Designing a nanobody against a glutaredoxin family protein

An arginine projects from a helix of the target, a glutaredoxin family protein from Acidobacteriota, bringing positive charge to a stretch that also holds an aspartate, a glutamate, a leucine and a tyrosine. The binder facing it is a 126-residue nanobody with three binding loops, CDR1 to CDR3.

Target sequence: MKRGTRAPGAGADNLKLTTKPHVIFYTKPGCHLCEDARREIERAGCPGQFTFEEVNILSDPELQRRYGVDIPVVLINGTHAFKHQLTSKDFRRAIRRFS

Starting nanobody: QVQLVESGGGLVQAGGSLRLSCAASGRTFHLLFMGWYRQAPGKQRELVAAIDRGGNTAYGDFVKGRFTISRGNAKNTVYLQMNSLSVEDTAVYYCAAAYVAREGAGFDSEEGYDYWGQGTQVTVSS

The predicted pose of the binder on its target:
């Protein structure tokens, strides 16, 4: 049952700590598209502008079920940012939007 | 499965403080974000605070700087420090956690959460 939920922000504006965008990259061994996406992230020229966590979906059956046909999947601050593929330009733009 | 257990609720005088804790157990390797919601009698359940793995936070508008959420990522625990409590803060407070992101719903939406605790009562007397 869905209810209107208050938008984030008001209390956060008064107490918000400055943090970098947190990137989670879902992948698995042998995923060719995932290798391409990793390369695009590395080439985006954003070192130090985000924190990064790489997750092998084979480590967890729930992640395999949820993301197995969609990888590579990229979340930024817990929000879906990319799936299947991405470019360095689009990644850089996304990091700026979340910064 | 993930189980969430809240603690720290109770009765407090207006102007006082409480600290809520919530511990997650079970399959917790990749808990994405955790948060607190509350529901007063006759009201909709509403976001109090949420925090992601990177330390980014969100607060309900009514918090007005009085509450602080924090998280021990390695321990899968979330805390809510509540200061300057008033009668309007009386509610059942629920811990919530998300294991994976849901399309179309973020940590500020009930639909974004997979697991919920049983709730802990906070009662503020004047």
């Amino acid at each position: 049952m869905k209810r209107g939920t208050r938008a984030p922000g008001a209390g956060a504006d008064n107490l918000k700590l400055t943090t970098k965008p947190h990137v989670i990259f879902y992948t698995k061994p042998g995923c060719h598209l995932c290798e391409d996406a990793r390369r695009e992230i590395e080439r985006a020229g954003c070192p130090g502008q985000f924190t990064f966590e790489e997750v092998n979906i084979l480590s967890d059956p729930e992640l395999q079920r949820r993301y197995g046909v969609d990888i590579p999947v990229v979340l930024i601050n817990g929000t879906h940012a990319f799936k299947h593929q991405l470019t360095s330009k689009d990644f850089r733009r996304a990091i700026r939007r979340f910064s | 499965q993930v189980q969430l257990v809240e603690s720290g609720g109770g009765l407090v005088q207006a102007g006082g403080s409480l600290r809520l804790s919530c511990a997650a157990s079970g399959r917790t390797f990749h808990l994405l974000f955790m948060g607190w919601y509350r529901q007063a009698p006759g009201k909709q359940r509403e976001l109090v605070a949420a925090i992601d793995r990177g330390g980014n936070t969100a607060y309900g508008d009514f918090v007005k700087g009085r509450f602080t959420i924090s998280r021990g990522n390695a321990k899968n625990t979330v805390y809510l420090q509540m200061n300057s409590l008033s009668v309007e803060d009386t509610a059942v407070y629920y811990c919530a956690a998300a294991y994976v992101a849901r399309e179309g719903a973020g940590f500020d939406s009930e639909e974004g959460y997979d697991y919920w605790g049983q709730g802990t009562q906070v009662t503020v007397s004047s």

Every structure and verdict here comes from computed predictions of the interface, not from measurement. Numbering runs sequentially along each chain rather than by an antibody scheme, and residues belong to the nanobody unless marked as the target's. Each candidate is made from, and compared with, the current lead, initially the starting nanobody.

1. Is a candidate with glutamate in place of Ser109, a CDR3 residue with no lasting target contact, a poorer binder? No, it is predicted to be equivalent, and the current lead stays. Glu109 finds no partner either, which probably explains the indifference, although Glu103 gains a salt bridge to target Lys83.

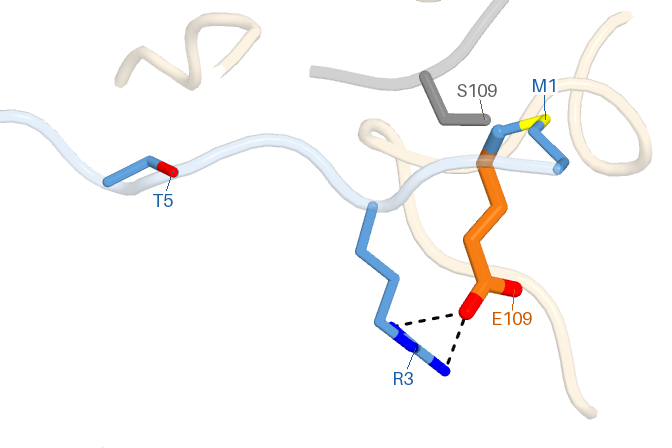
Glutamate (orange) in place of Ser109 (gray), with target Met1, Arg3 and Thr5 (blue). These views use one predicted model apiece and draw its polar contacts as dashes; a bond that most other predictions lack is treated as absent in the text.

2. In CDR2, Asn56 hydrogen-bonds to target Asn77, while Thr57 has no regular partner. Is binding worse or better with threonine in place of Asn56 and serine in place of Thr57? Neither; predicted binding is about unchanged, and the pair is not kept. The nanobody shifts, Thr56 hydrogen-bonds to target Thr19, and Glu103 pairs with target Lys83. One polar contact seems to substitute for another.

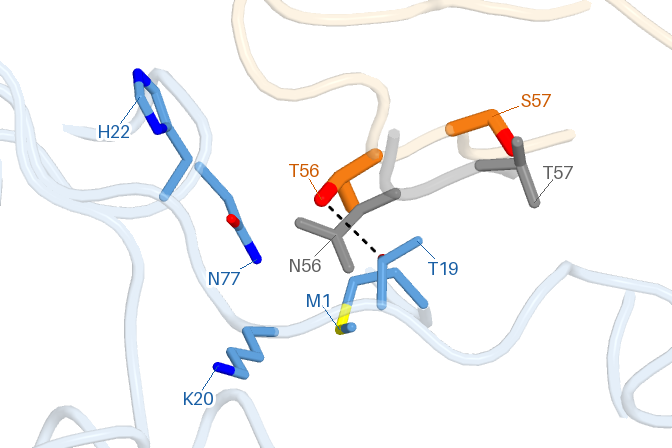
Threonine in place of Asn56 and serine in place of Thr57, with target Thr19, Lys20 and Asn77.

3. Ala101 in CDR3 rests against target Leu75 and His80, and its backbone hydrogen-bonds to target Arg66 and Tyr67. Is lysine in place of Ala101 likely to make the nanobody stickier? No, it is predicted to be far less sticky. No reliable bound arrangement emerges, but a long, charged side chain plausibly cannot fit where a methyl group sits.

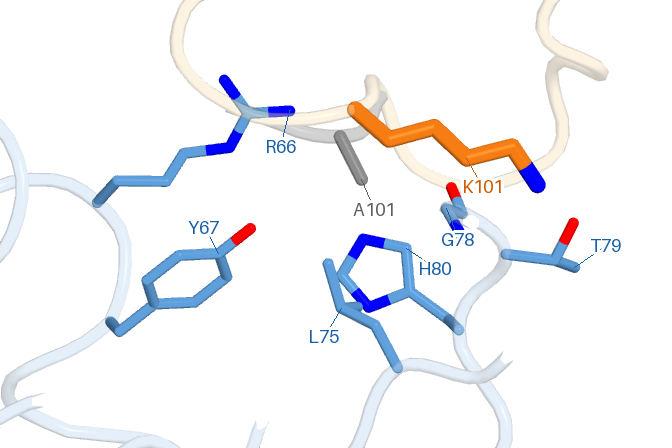
Lysine in place of Ala101, laid onto the earlier pose, with target Arg66, Tyr67, Leu75 and His80.

4. In CDR3, Val100 touches target Arg66, and Glu103 touches target His80. Might aspartate in place of Val100 and arginine in place of Glu103 weaken binding? Yes, poorer binding is expected. The candidate cannot be placed with confidence. Burying a carboxylate or reversing a charge near target Lys83 could each be responsible.

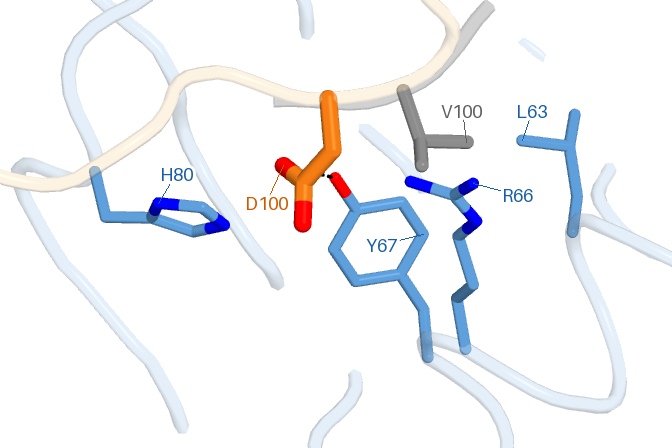
Aspartate in place of Val100, with target Leu63, Arg66, Tyr67 and His80.

5. Asp52 in CDR2 only grazes target Asn77 and Gly78, as Asp108 in CDR3 does target Thr5. Is leucine in place of Asp52, with tyrosine in place of Asp108, an upgrade? Yes, a large predicted upgrade, and this becomes the current lead. In a shifted pose, Leu52 lies against target Asn77, Tyr108 meets target Pro8, and Glu103 forms a salt bridge with target Lys83. Trading poorly partnered charges for packing surface probably helps, though neither mutation is tested alone.

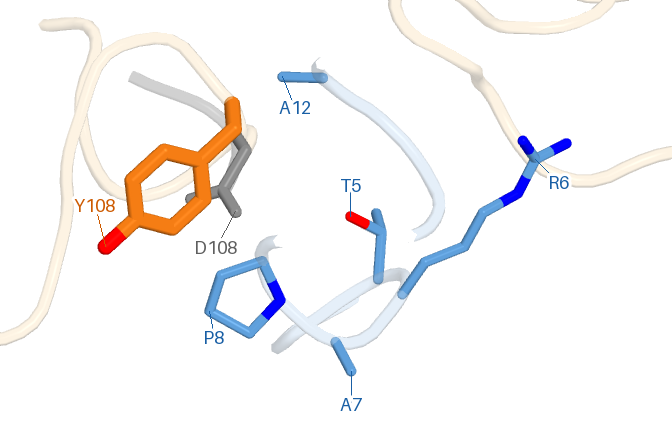
Tyrosine in place of Asp108, with target Thr5, Arg6 and Pro8.

6. Leu32 in CDR1 leans on target Leu75. What is the net effect of valine in place of Leu32? A net gain in predicted binding, and the mutation is carried forward. Val32 keeps that contact as the nanobody resettles. Asn56 gains hydrogen bonds to target Thr18 and Thr19, while Ala101 loses its backbone bond to target His80. The shorter side chain may let CDR2 seat better.

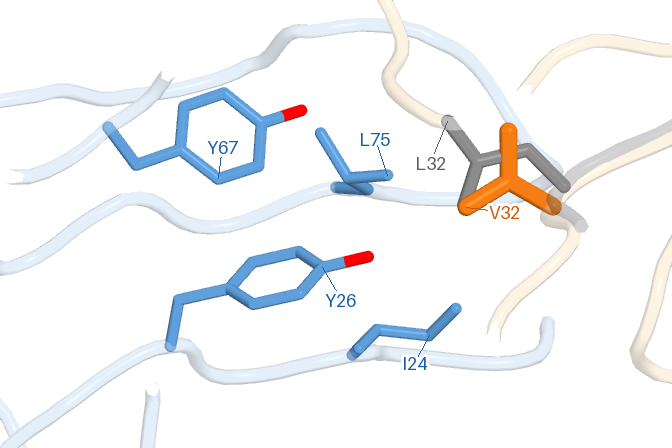
Valine in place of Leu32, with target Ile24, Tyr26, Tyr67 and Leu75.

7. Arg27 in CDR1 forms a salt bridge with target Asp60, and Asn56 now hydrogen-bonds to target Thr18, Thr19, Lys20 and Asn77. Does tyrosine in place of Arg27, with threonine in place of Asn56, make a poorer binder? Yes, a poorer one by prediction. Tyr27 holds nothing steadily and Thr56 bonds only to target Thr19, although His30 gains a hydrogen bond to target Asp60. Either loss could matter, since Asn56 has more to lose than in candidate 2.

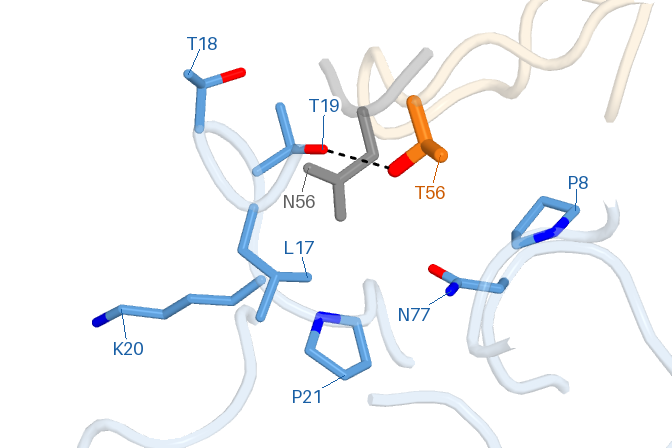
Threonine in place of Asn56, with target Leu17, Thr18, Thr19, Lys20 and Asn77.

8. Thr57 skims the target loop from Lys16 to Thr18, and Phe107 in CDR3 contacts target Leu15. Is binding worse or better with glutamate in place of Thr57 and tryptophan in place of Phe107? Better, as modelled, and both join the current lead. Glu57 grips target Lys16 through a salt bridge and a hydrogen bond between backbones, while Trp107 covers target Gly11 and Leu15. Charge pairing, the broader ring or both may account for the gain.

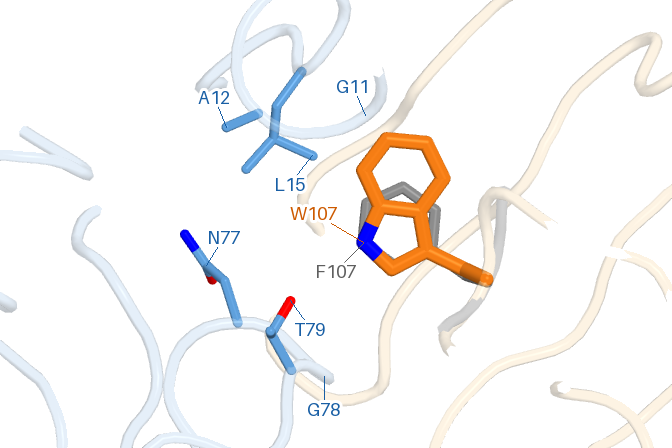
Tryptophan in place of Phe107, with target Gly11, Ala12 and Leu15.

9. Arg53 in CDR2 lies against target His22 and pairs with target Glu53, while Val100 contacts target Arg66 and Tyr67. Are serine in place of Arg53 and tyrosine in place of Val100 likely to make the nanobody stickier? No, far less sticky is the prediction. Ser53 hardly reaches the target. Tyr100 keeps valine's partners, but Asp114 loses its salt bridge to target Arg66. The broken charge pairs are a likely cause.

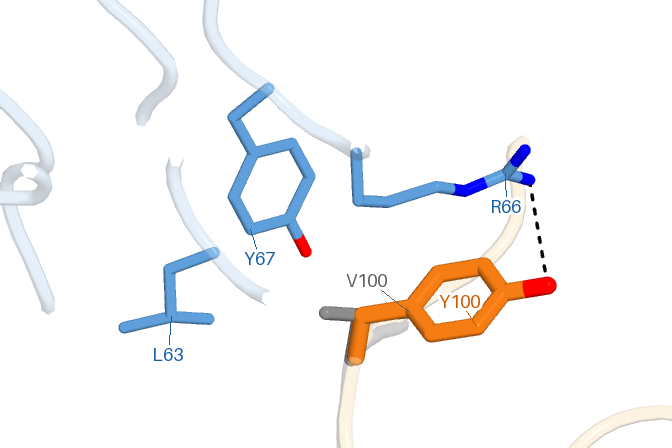
Tyrosine in place of Val100, with target Leu63, Arg66 and Tyr67.

10. Gly54 in CDR2 brushes target Thr19 and His22. Tyr99 in CDR3 hydrogen-bonds to target Asp60 and lies across target Asp60, Glu62 and Leu63. Might arginine in place of both Gly54 and Tyr99 weaken binding? Yes, much poorer binding is expected. Arg54 meets target His22 and Arg99 forms salt bridges with target Asp60 and Glu62, so the new contacts do not explain the result. Tyrosine's packing or glycine's flexibility may be worth more.

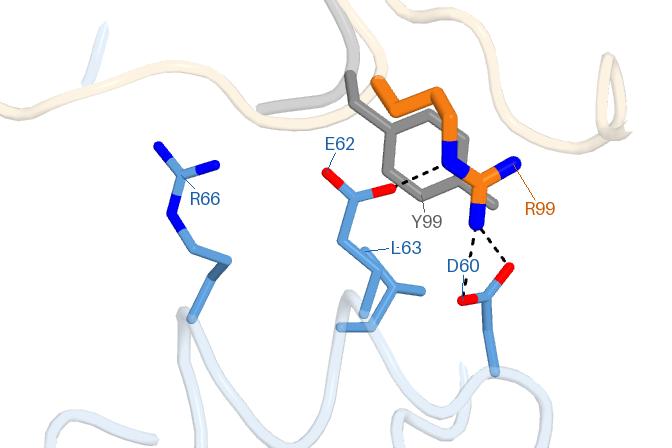
Arginine in place of Tyr99, with target Asp60, Glu62, Leu63 and Arg66.

11. Asn56 bonds to target Asn77 and the backbone of target Thr18 and Thr19, while Arg102 in CDR3 sits near the like charge of target Arg66. Is aspartate in place of Asn56, with glutamate in place of Arg102, an upgrade? No, a steep predicted downgrade, with no trustworthy pose. Aspartate lacks asparagine's side-chain hydrogen-bond donor, which may outweigh any relief of repulsion, but the two effects cannot be separated.

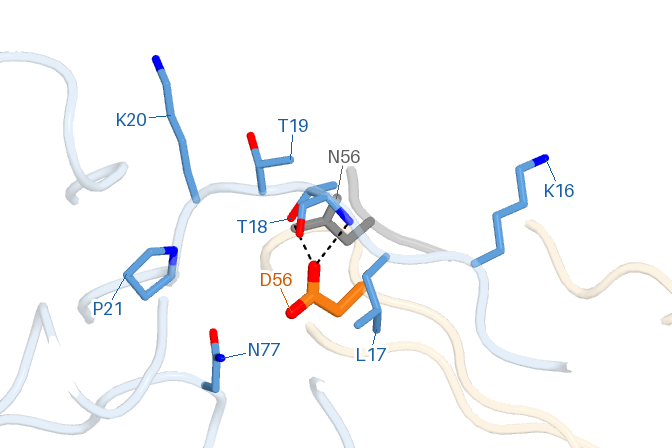
Aspartate in place of Asn56, with target Thr18, Thr19 and Asn77.

12. Besides making those hydrogen bonds, Asn56 nestles against target Leu17. What is the net effect of valine in place of Asn56 alone? A net loss in computed binding. Val56 merely rests on target Asn77, Gly55 loses its backbone bond to target Thr18, and Leu52 leaves target Leu15. This loop appears to need a polar partner.

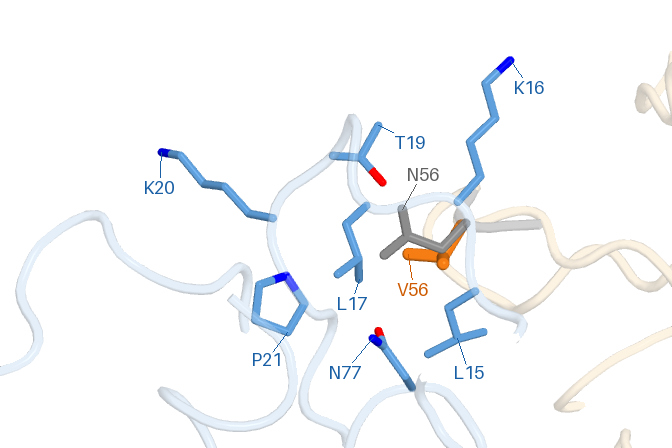
Valine in place of Asn56, with target Leu17, Thr19 and Asn77.

13. Tyr59 in CDR2 scarcely reaches target Asn14 and Lys16, and Arg102 still faces target Arg66. Is a candidate with aspartate in place of both Tyr59 and Arg102 a poorer binder? No, it is modelled as equivalent, and the current lead stays. Asp59 forms a salt bridge with target Lys16, and Asp102 with target Arg66. Perhaps these pairs only repay the cost of shedding water.

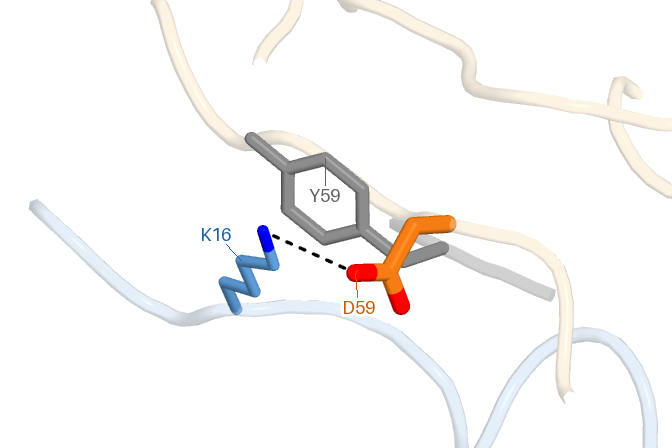
Aspartate in place of Tyr59, with target Lys16.

14. Is binding worse or better with alanine in place of Tyr59, removing the ring that grazes target Asn14 and Lys16? Neither; the prediction is about unchanged, and tyrosine is retained. Ala59 has only a faint contact with target Asn14, suggesting that the ring contributes little.

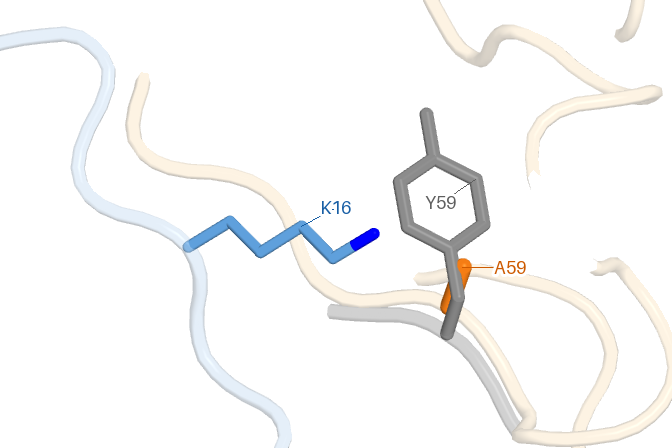
Alanine in place of Tyr59, with target Lys16.

15. Glu57 holds target Lys16, and Trp107 covers target Gly11 and Leu15. Are leucine in place of Glu57 and glutamine in place of Trp107 likely to make the nanobody stickier? No, it is expected to be much less sticky. The pose moves, Leu57 trades the lysine for target Leu15, and Gln107 has no stable partner. Neighbouring CDR2 contacts also lapse, so one or both original residues probably anchor this edge.

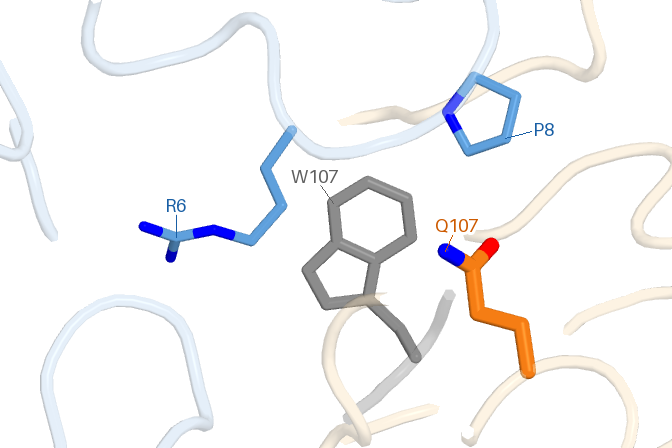
Glutamine in place of Trp107, with the old binder laid onto the new pose and target Arg6 and Pro8 drawn.

16. Arg53 forms a salt bridge with target Glu53, as Glu103 does with target Lys83. Might methionine in place of Arg53 and isoleucine in place of Glu103 give a weaker binder? Yes, far poorer binding is expected. Met53 touches target Ile24 and Ile103 touches target His80, but both bridges vanish. Hydrophobic contact seems a poor substitute at one or both positions.

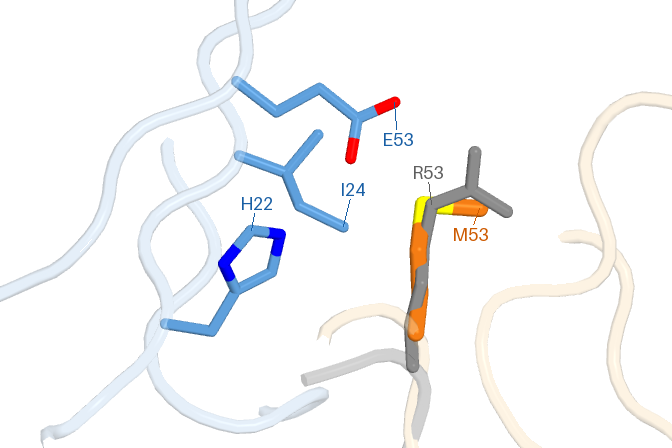
Methionine in place of Arg53, with target His22, Ile24 and Glu53.

The best design overall is candidate 8, which carries Val32, Leu52, Glu57, Trp107 and Tyr108. It is predicted to bind far better than the starting nanobody, through a confidently modelled interface.

Final sequence: QVQLVESGGGLVQAGGSLRLSCAASGRTFHLVFMGWYRQAPGKQRELVAAILRGGNEAYGDFVKGRFTISRGNAKNTVYLQMNSLSVEDTAVYYCAAAYVAREGAGWYSEEGYDYWGQGTQVTVSS

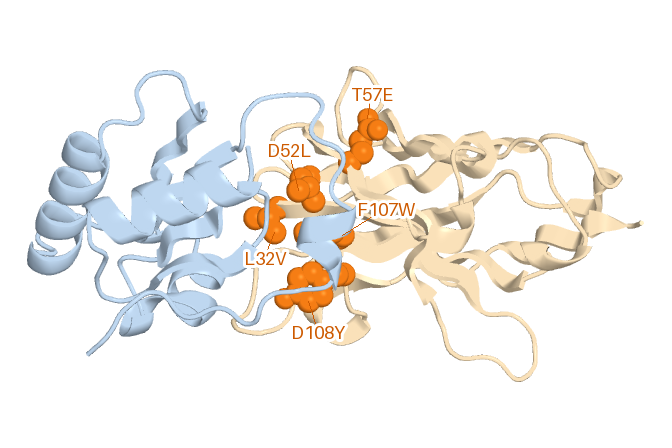
The whole final complex, with the target pale blue, the nanobody pale orange and side chains that differ from the start as orange spheres.

What does this target want from a binder? The predictions favor compact nonpolar residues against target Leu75: valine at 32, which helps on its own, and alanine at 101. They also favor packing around target Gly11, Leu15 and Asn77, supplied by Leu52, Trp107 and Tyr108, though each arrives alongside another mutation. Tyr99 and Val100 cover the target's helix, and Asn56 offers its amide to the target's loop at Thr18 and Thr19.

The favored design also matches charges, pairing Arg27 with target Asp60, Arg53 with target Glu53, Glu57 with target Lys16, Glu103 with target Lys83 and Asp114 with target Arg66. Further salt bridges from positions 59 and 102 together bring no predicted gain.

The predictions argue against lysine at 101 and valine at 56. On the less direct evidence of paired mutations, they also discourage breaking the existing salt bridges, giving up the rings at 99 and 107, and putting charge or bulk at 54 or 100.